# Reshaping a nanobody against a ferredoxin

The target was a ferredoxin from the Patescibacteria group: MAKSKVITGETVELKIEIDQETCIGCGTCSVIAPDSFELDKNFKSCLKSPIKDNKKTILEAAQSCAVDAIKVIDNRSGKQLWPES

The binder began as this nanobody: QVQLVQSGGGLVQAGGSLRLSCAASVRISSLLLMGWYRQAPGKQRELVADIFSSGRLIYADSGKGRFTISRDNAKNTVYLQMNRLKPEDTAVYYCHARPRSSSGGSAWGQGTQVTVSS

Co-folded model of the target and the binder:
């Protein structure tokens, strides 16, 4: 796997994956869900530990990502909530 | 396919105001959100403001208290009112829309230059 960095994290309800190679560093996710996302020193989206925003807010952050770098999966069903397939 | 056509922008003195407009080719109530981004030379494109279909507003810190996002559903248009402009607000401003379906990705406007002179 060449140099790609995928950041993963979980809440009770969600599994979250961030493709840092795709991320453009716009900061949108950290503005919308500031208790869950931050930009690392390379200006790429990453997850806080613990992830504290609720499901709705996390989903909104992913939906607002203009390059679709953030995947959100329902932990109970395994269904990908965003991007929708 | 959502098309976004921007208007407004230009050169203004520090302390001045501008209003940017973005007209969508579809009813904006059918979109998850619309918003504004900006990109200064050599910088990454960054969020300025979002408005969700629910009416929820999100502002990035850089313009908070000075910038206001609003919409006119009858005109399928979203606005960014920018007051007390500073030289650091100089950038190309892009309108953004997120369709409810993810299949087409996001839509972007053509960009408009805002230049704030000191």
């Amino acid at each position: 796997m060449a140099k790609s960095k995928v950041i993963t994290g979980e809440t009770v309800e969600l599994k979250i994956e961030i493709d840092q190679e795709t991320c453009i560093g716009c900061g949108t996710c950290s503005v919308i869900a500031p208790d869950s996302f931050e930009l690392d020193k390379n200006f790429k989206s990453c997850l806080k530990s613990p992830i504290k925003d609720n499901k709705k807010t996390i989903l909104e952050a992913a939906q607002s990502c203009a390059v679709d770098a953030i995947k959100v999966i329902d932990n109970r069903s395994g269904k990908q909530l965003w991007p929708e397939s | 396919q959502v098309q976004l056509v921007q208007s407004g922008g230009g050169l203004v003195q520090a302390g001045g105001s501008l209003r940017l407009s973005c007209a969508a080719s579809v009813r904006i109530s059918s979109l998850l959100l619309m918003g504004w981004y900006r990109q200064a030379p050599g910088k990454q494109r960054e969020l300025v403001a979002d408005i969700f279909s629910s009416g929820r507003l999100i502002y990035a810190d850089s313009g908070k208290g000075r910038f206001t996002i609003s919409r006119d559903n009858a005109k399928n248009t979203v606005y960014l009112q920018m007051n007390r402009l500073k030289p650091e607000d100089t950038a190309v401003y892009y309108c953004h829309a997120r369709p409810r379906s993810s299949s087409g990705g996001s839509a972007w406007g053509q960009g408009t230059q805002v230049t704030v002179s000191s």

The site spanned helical target residues such as Thr28, Val31, Ile32, Glu60, Gln63 and Ser64, and loops carrying Cys26, Ala66, Asp68, Trp82 and Glu84. Numbering runs sequentially along each chain, without an antibody scheme.

All structures and binding effects here were computed, not measured. Each mutant was compared with its parent sequence, the best design up to that point.

## 1. I58T+Y59F+S106T

The model reported impaired binding for I58T+Y59F+S106T. The binder's Thr58 still rested on target Ile32, and position 59 stayed peripheral. Its Thr106 and Asp50 gained hydrogen bonds to the target's Ala66 backbone and Ser64, respectively. However, binder His96 left target Ala66 and binder Arg98 lost its bond to the target's Cys65 backbone, perhaps outweighing those gains.

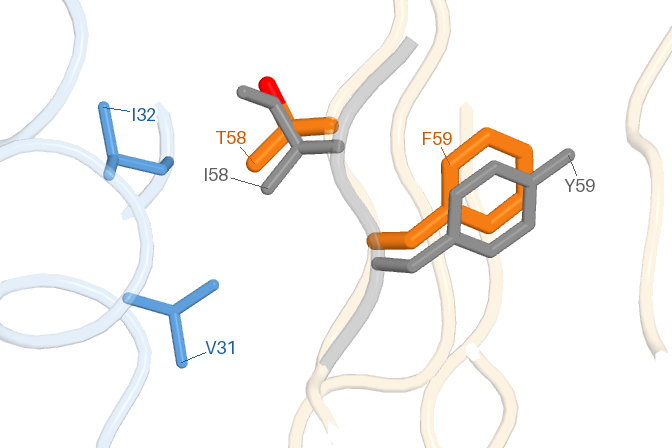
I58T and Y59F beside target Val31 and Ile32, with old side chains gray, new ones orange and target residues blue. Throughout, dashed lines are the polar contacts of just the one model drawn; the description keeps to bonds found in a majority of the models.

## 2. S103Y

S103Y was predicted to perform better than the parent sequence. In the binder's CDR3 loop, Ser103 had no steady partner, whereas tyrosine hydrogen-bonded to the backbone of target Ser85. Carrying a hydroxyl farther out probably supplied the reach. The substitution was kept.

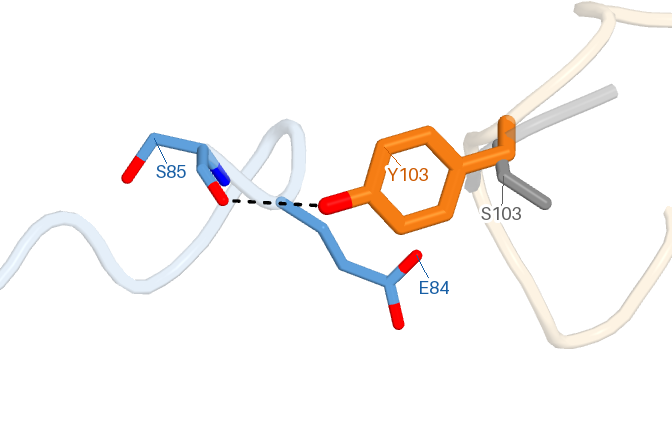
S103Y with target Glu84 and Ser85.

## 3. D50Y+S101D+Y103W

According to the prediction, D50Y+S101D+Y103W bound far worse than the parent sequence. The binder's Tyr50 settled against target Thr28 and Ser64, but its positions 101 and 103 lost their hydrogen bonds to target Glu84 and Ser85. Aspartate may have been repelled by Glu84, and tryptophan lacks tyrosine's hydroxyl.

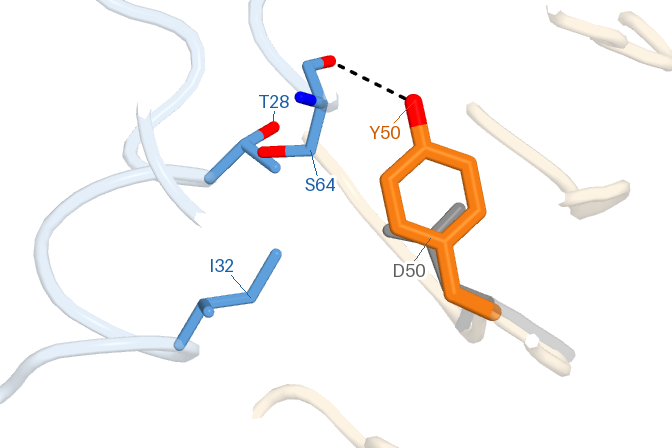
D50Y with target Thr28, Ile32 and Ser64.

## 4. D50E+S101W+G105T

For D50E+S101W+G105T, the model returned severely impaired binding. The longer Glu50 of the binder reached target Ser64, but neither Trp101 nor Thr105 found a steady partner. Hydrogen bonds to target Glu84, Gln63 and Cys26 disappeared, suggesting a disturbance beyond the substituted positions.

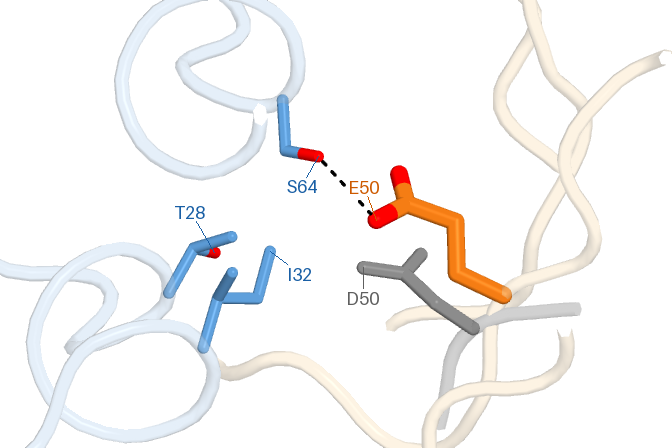
D50E near target Thr28, Ile32 and Ser64.

## 5. R56E+R98H+S101T

R56E+R98H+S101T performed far worse than the parent sequence in the prediction. The binder's Arg56 and Arg98 had formed salt bridges with target Glu60 and Asp68. Its new Glu56 paired with target Lys56 but put negative charge beside Glu60, while His98 offered Asp68 only a hydrogen bond. Binder Thr101 merely grazed target Glu84. Poorer pairing with these acids plausibly contributed.

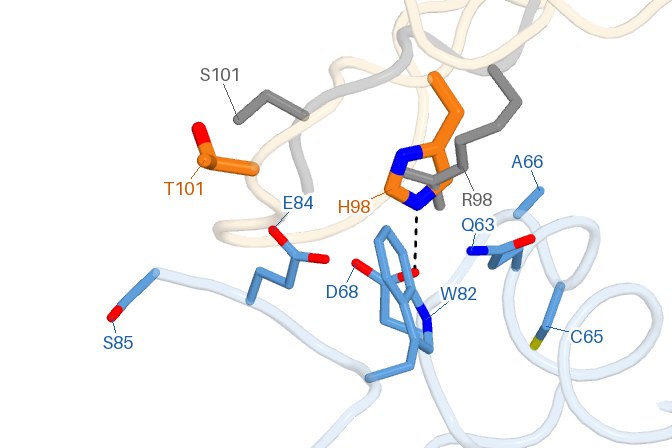
R98H and S101T with target residues including Asp68, Trp82 and Glu84.

## 6. F52N

F52N was predicted to bind much more weakly than the parent sequence. The binder's Phe52 ring had lain against target Ile32 and Glu60. Asparagine hydrogen-bonded to Glu60 but gave up that packing, and binder Ser106 slipped off target Ala66. A small polar group apparently could not replace a broad hydrophobic face.

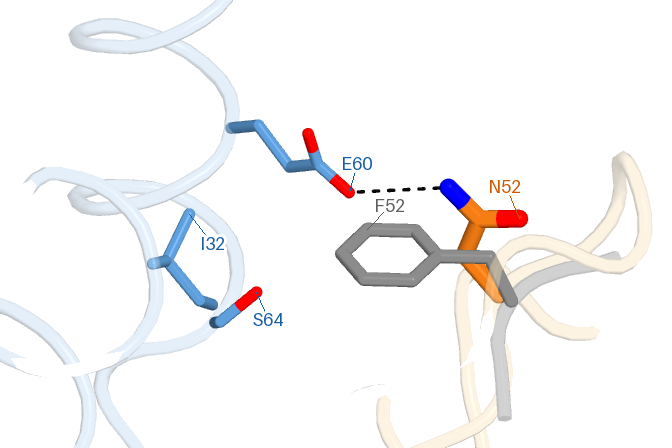
F52N with target Ile32, Glu60 and Ser64.

## 7. L33T+R56Y+Y103H

Modelled binding fell sharply with L33T+R56Y+Y103H. In the parent sequence, these positions had touched target Ser64, Glu60 and Ser85, respectively. The mutant could not be placed reliably, so its contacts are unknown, though tyrosine cannot preserve a salt bridge.

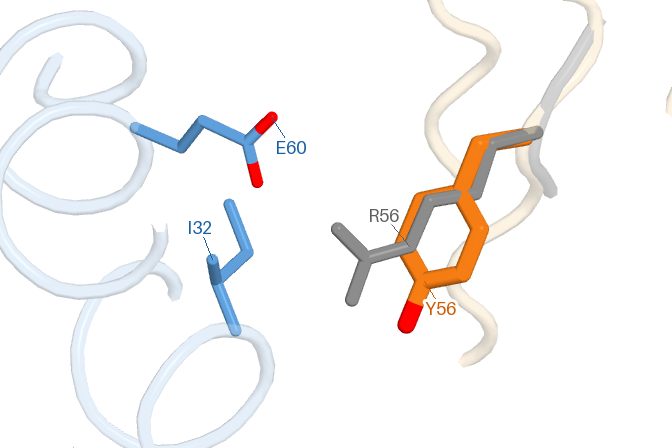
R56Y overlaid on the parent sequence's pose, near target Ile32 and Glu60.

## 8. R56N+R98N+S102Y

R56N+R98N+S102Y was computed to fare far worse than the parent sequence. It removed the binder arginines paired with target Glu60 and Asp68, and enlarged a serine lying against target Trp82 and Pro83. Lost charge attraction is a plausible cause, but no trustworthy pose emerged to support it.

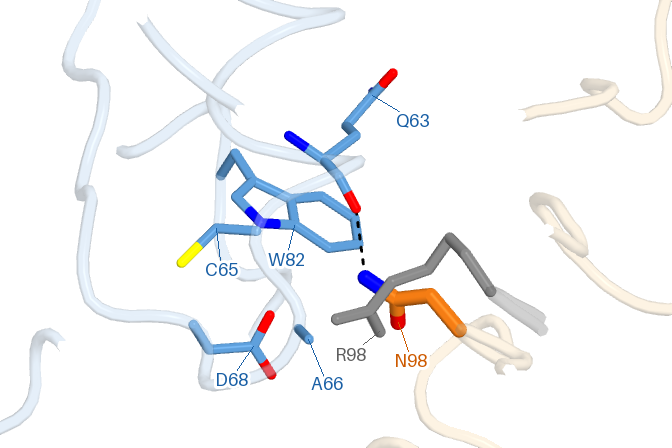
R98N with target residues including Gln63, Asp68 and Trp82.

## 9. L33E+S101L+S102F

The prediction had L33E+S101L+S102F binding far worse than the parent sequence. The binder acquired a charge where leucine had met target Ser64, and large hydrophobic groups replaced serines bonded to target Glu84. The new arrangement was too uncertain to explain the drop.

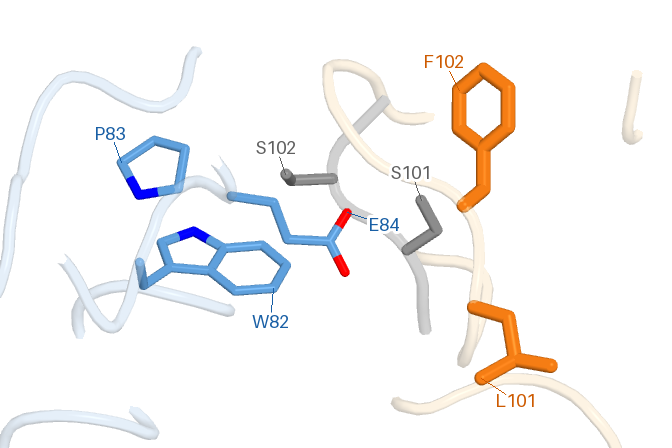
S102F and S101L overlaid on the parent sequence's pose, near target Trp82, Pro83 and Glu84.

## 10. L33F+S102F+Y103G

The model indicated greatly impaired binding for L33F+S102F+Y103G. Glycine removed the binder side chain that had reached target Ser85, and the phenylalanines may have crowded target Ser64 and Trp82. Without a dependable pose, that remains conjecture.

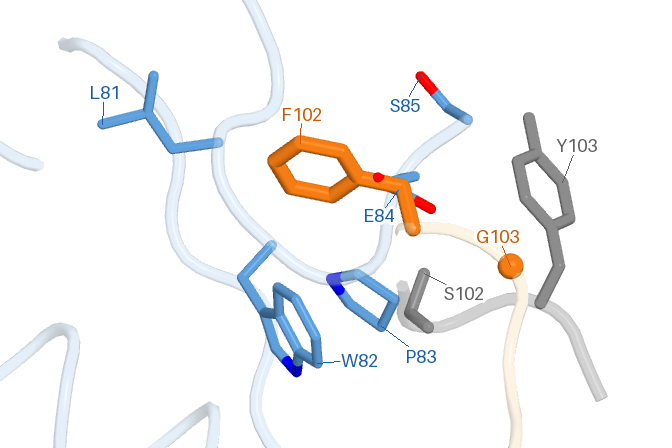
S102F and Y103G overlaid on the parent sequence's pose, along target Leu81 through Ser85.

## 11. D50Q

D50Q outperformed the parent sequence in the prediction. The binder's Asp50 had only brushed target Thr28 and Ile32, while glutamine hydrogen-bonded to target Ser64. A longer, neutral side chain seemed to suit this uncharged patch. Tyrosine and glutamate had also reached Ser64, but their companion substitutions may have masked any benefit. D50Q was carried forward.

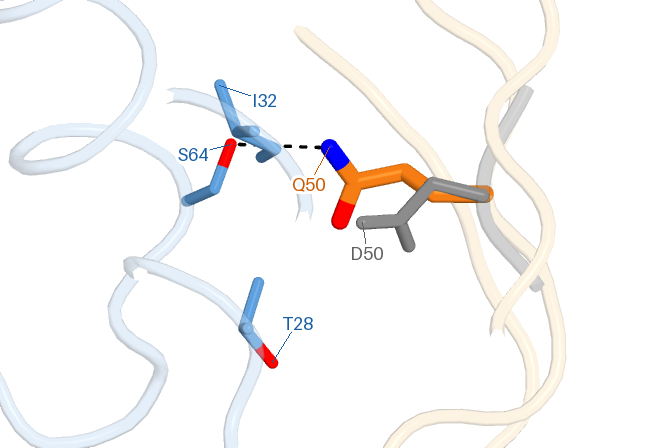
D50Q with target Thr28, Ile32 and Ser64.

## 12. L33H+S101R+S102G

L33H+S101R+S102G was predicted to bind better than the parent sequence. The binder's His33 kept leucine's contact with target Ser64 and added a hydrogen bond to the Gln63 backbone, something leucine's side chain cannot do. Binder Gln44 and Gln50 also bonded to the target backbone, at Ile24 and Ser64.

In exchange, the binder's Arg101 only skimmed target Glu84, and its Gly102 let go of target Trp82, Pro83 and Glu84. The new bonds may have compensated, though no single substitution can take credit. All three were kept.

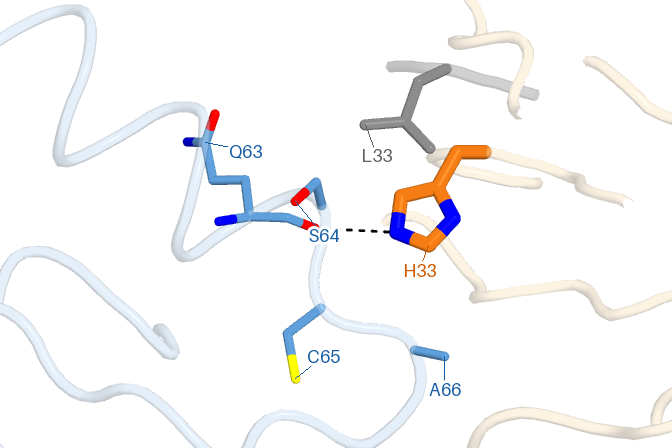
L33H with target Gln63, Ser64, Cys65 and Ala66.

## 13. R98K+P99R+R100Y

Modelled binding improved with R98K+P99R+R100Y. The binder's Lys98 preserved the salt bridge to target Asp68 but left target Trp82. Its Arg99 had no steady partner, and its Tyr100 hardly met Trp82. The benefit may have been indirect: neighbouring Arg101 now lay against Trp82 and formed a backbone-to-backbone hydrogen bond with target Glu84, perhaps because losing proline let the loop resettle. This mutant became the parent sequence.

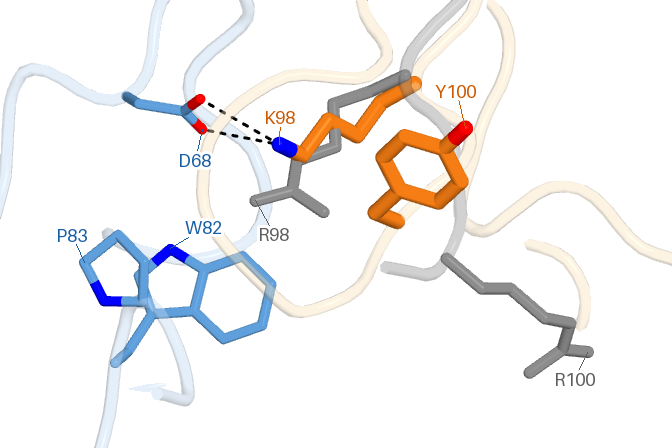
R98K and R100Y with target Asp68, Trp82 and Pro83.

## 14. Q50D

Q50D was computed to perform far worse than the parent sequence. Restoring the binder's aspartate removed glutamine's packing and hydrogen bond at target Ser64, and binder His96 lost its bond to target Ala66. Aspartate was probably too short, and its charge may have been costly to shield from water.

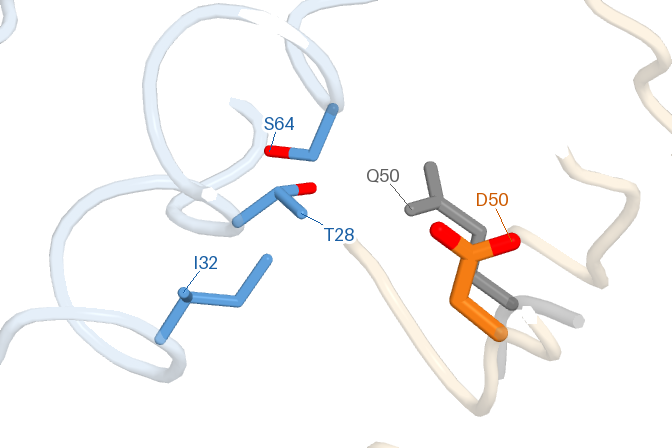
Q50D beside target Thr28, Ile32 and Ser64.

## 15. L32T

According to the prediction, L32T bound much worse than the parent sequence. The binder's Leu32 had leaned on target Trp82, whereas threonine made no lasting contact, and binder Phe52 also parted from target Ile32. The shorter, more polar side chain likely could not cover the tryptophan ring.

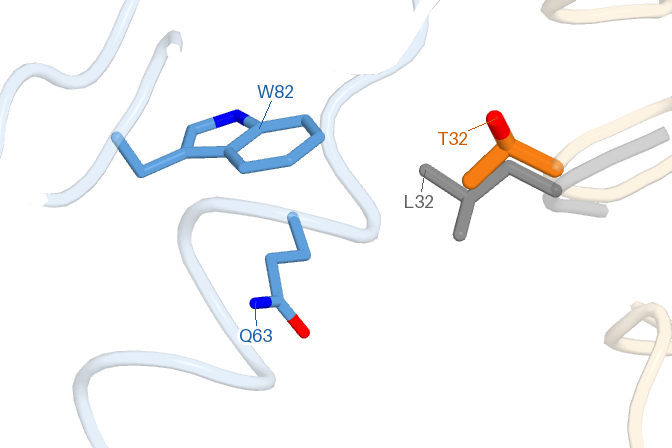
L32T with target Gln63 and Trp82.

## 16. R56Y

For R56Y, the model gave strongly impaired binding. The binder's Arg56 had both packed against target Glu60 and paired with its charge, and tyrosine did neither. Contacts with target Ile32, Asp68 and Glu84 were lost elsewhere. Together with the earlier replacements here, this suggests that the arginine helped anchor the interface.

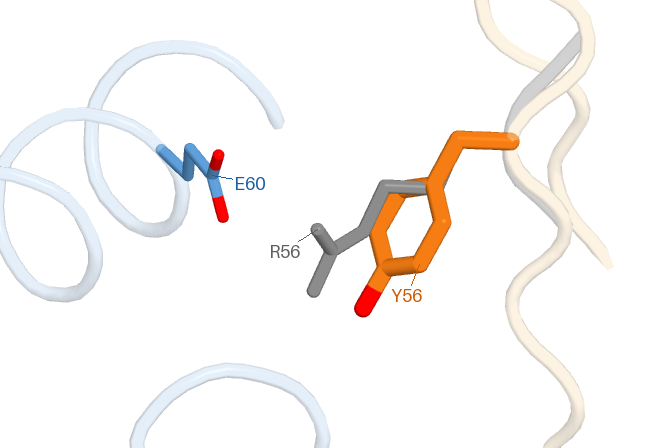
R56Y with target Glu60.

## What this ferredoxin wants from a binder

The best design was mutant 13, carrying L33H+D50Q+R98K+P99R+R100Y+S101R+S102G+S103Y: QVQLVQSGGGLVQAGGSLRLSCAASVRISSLLHMGWYRQAPGKQRELVAQIFSSGRLIYADSGKGRFTISRDNAKNTVYLQMNRLKPEDTAVYYCHAKRYRGYGGSAWGQGTQVTVSS

It was predicted to bind far better than the starting nanobody, with a confidently modelled interface.

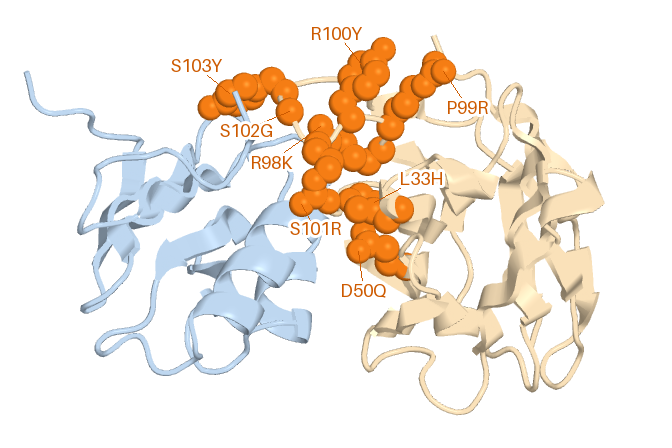
The final complex, with the target pale blue, the binder pale orange and side chains that differ from the start as orange spheres.

The predictions favor positive charges facing the target's acids: binder Arg56 at Glu60, and lysine or arginine at position 98 for Asp68. In the final model, binder Arg101 also paired with target Glu84. They favor substantial hydrophobic side chains too, with binder Leu32 on target Trp82 and binder Phe52 on target Ile32.

Around target Gln63 and Ser64, the preference is for polar groups that reach the backbone: binder Gln50 and, less certainly, His33. Tyrosine is favored at binder position 103, where it ended up against target Asp68 and Pro83.

The predictions argue against removing the binder's positive charges at 56 and 98, putting small polar residues at 32 or 52, or leaving aspartate at 50. Aromatic residues at 102 also look risky, although they were only tried alongside other substitutions.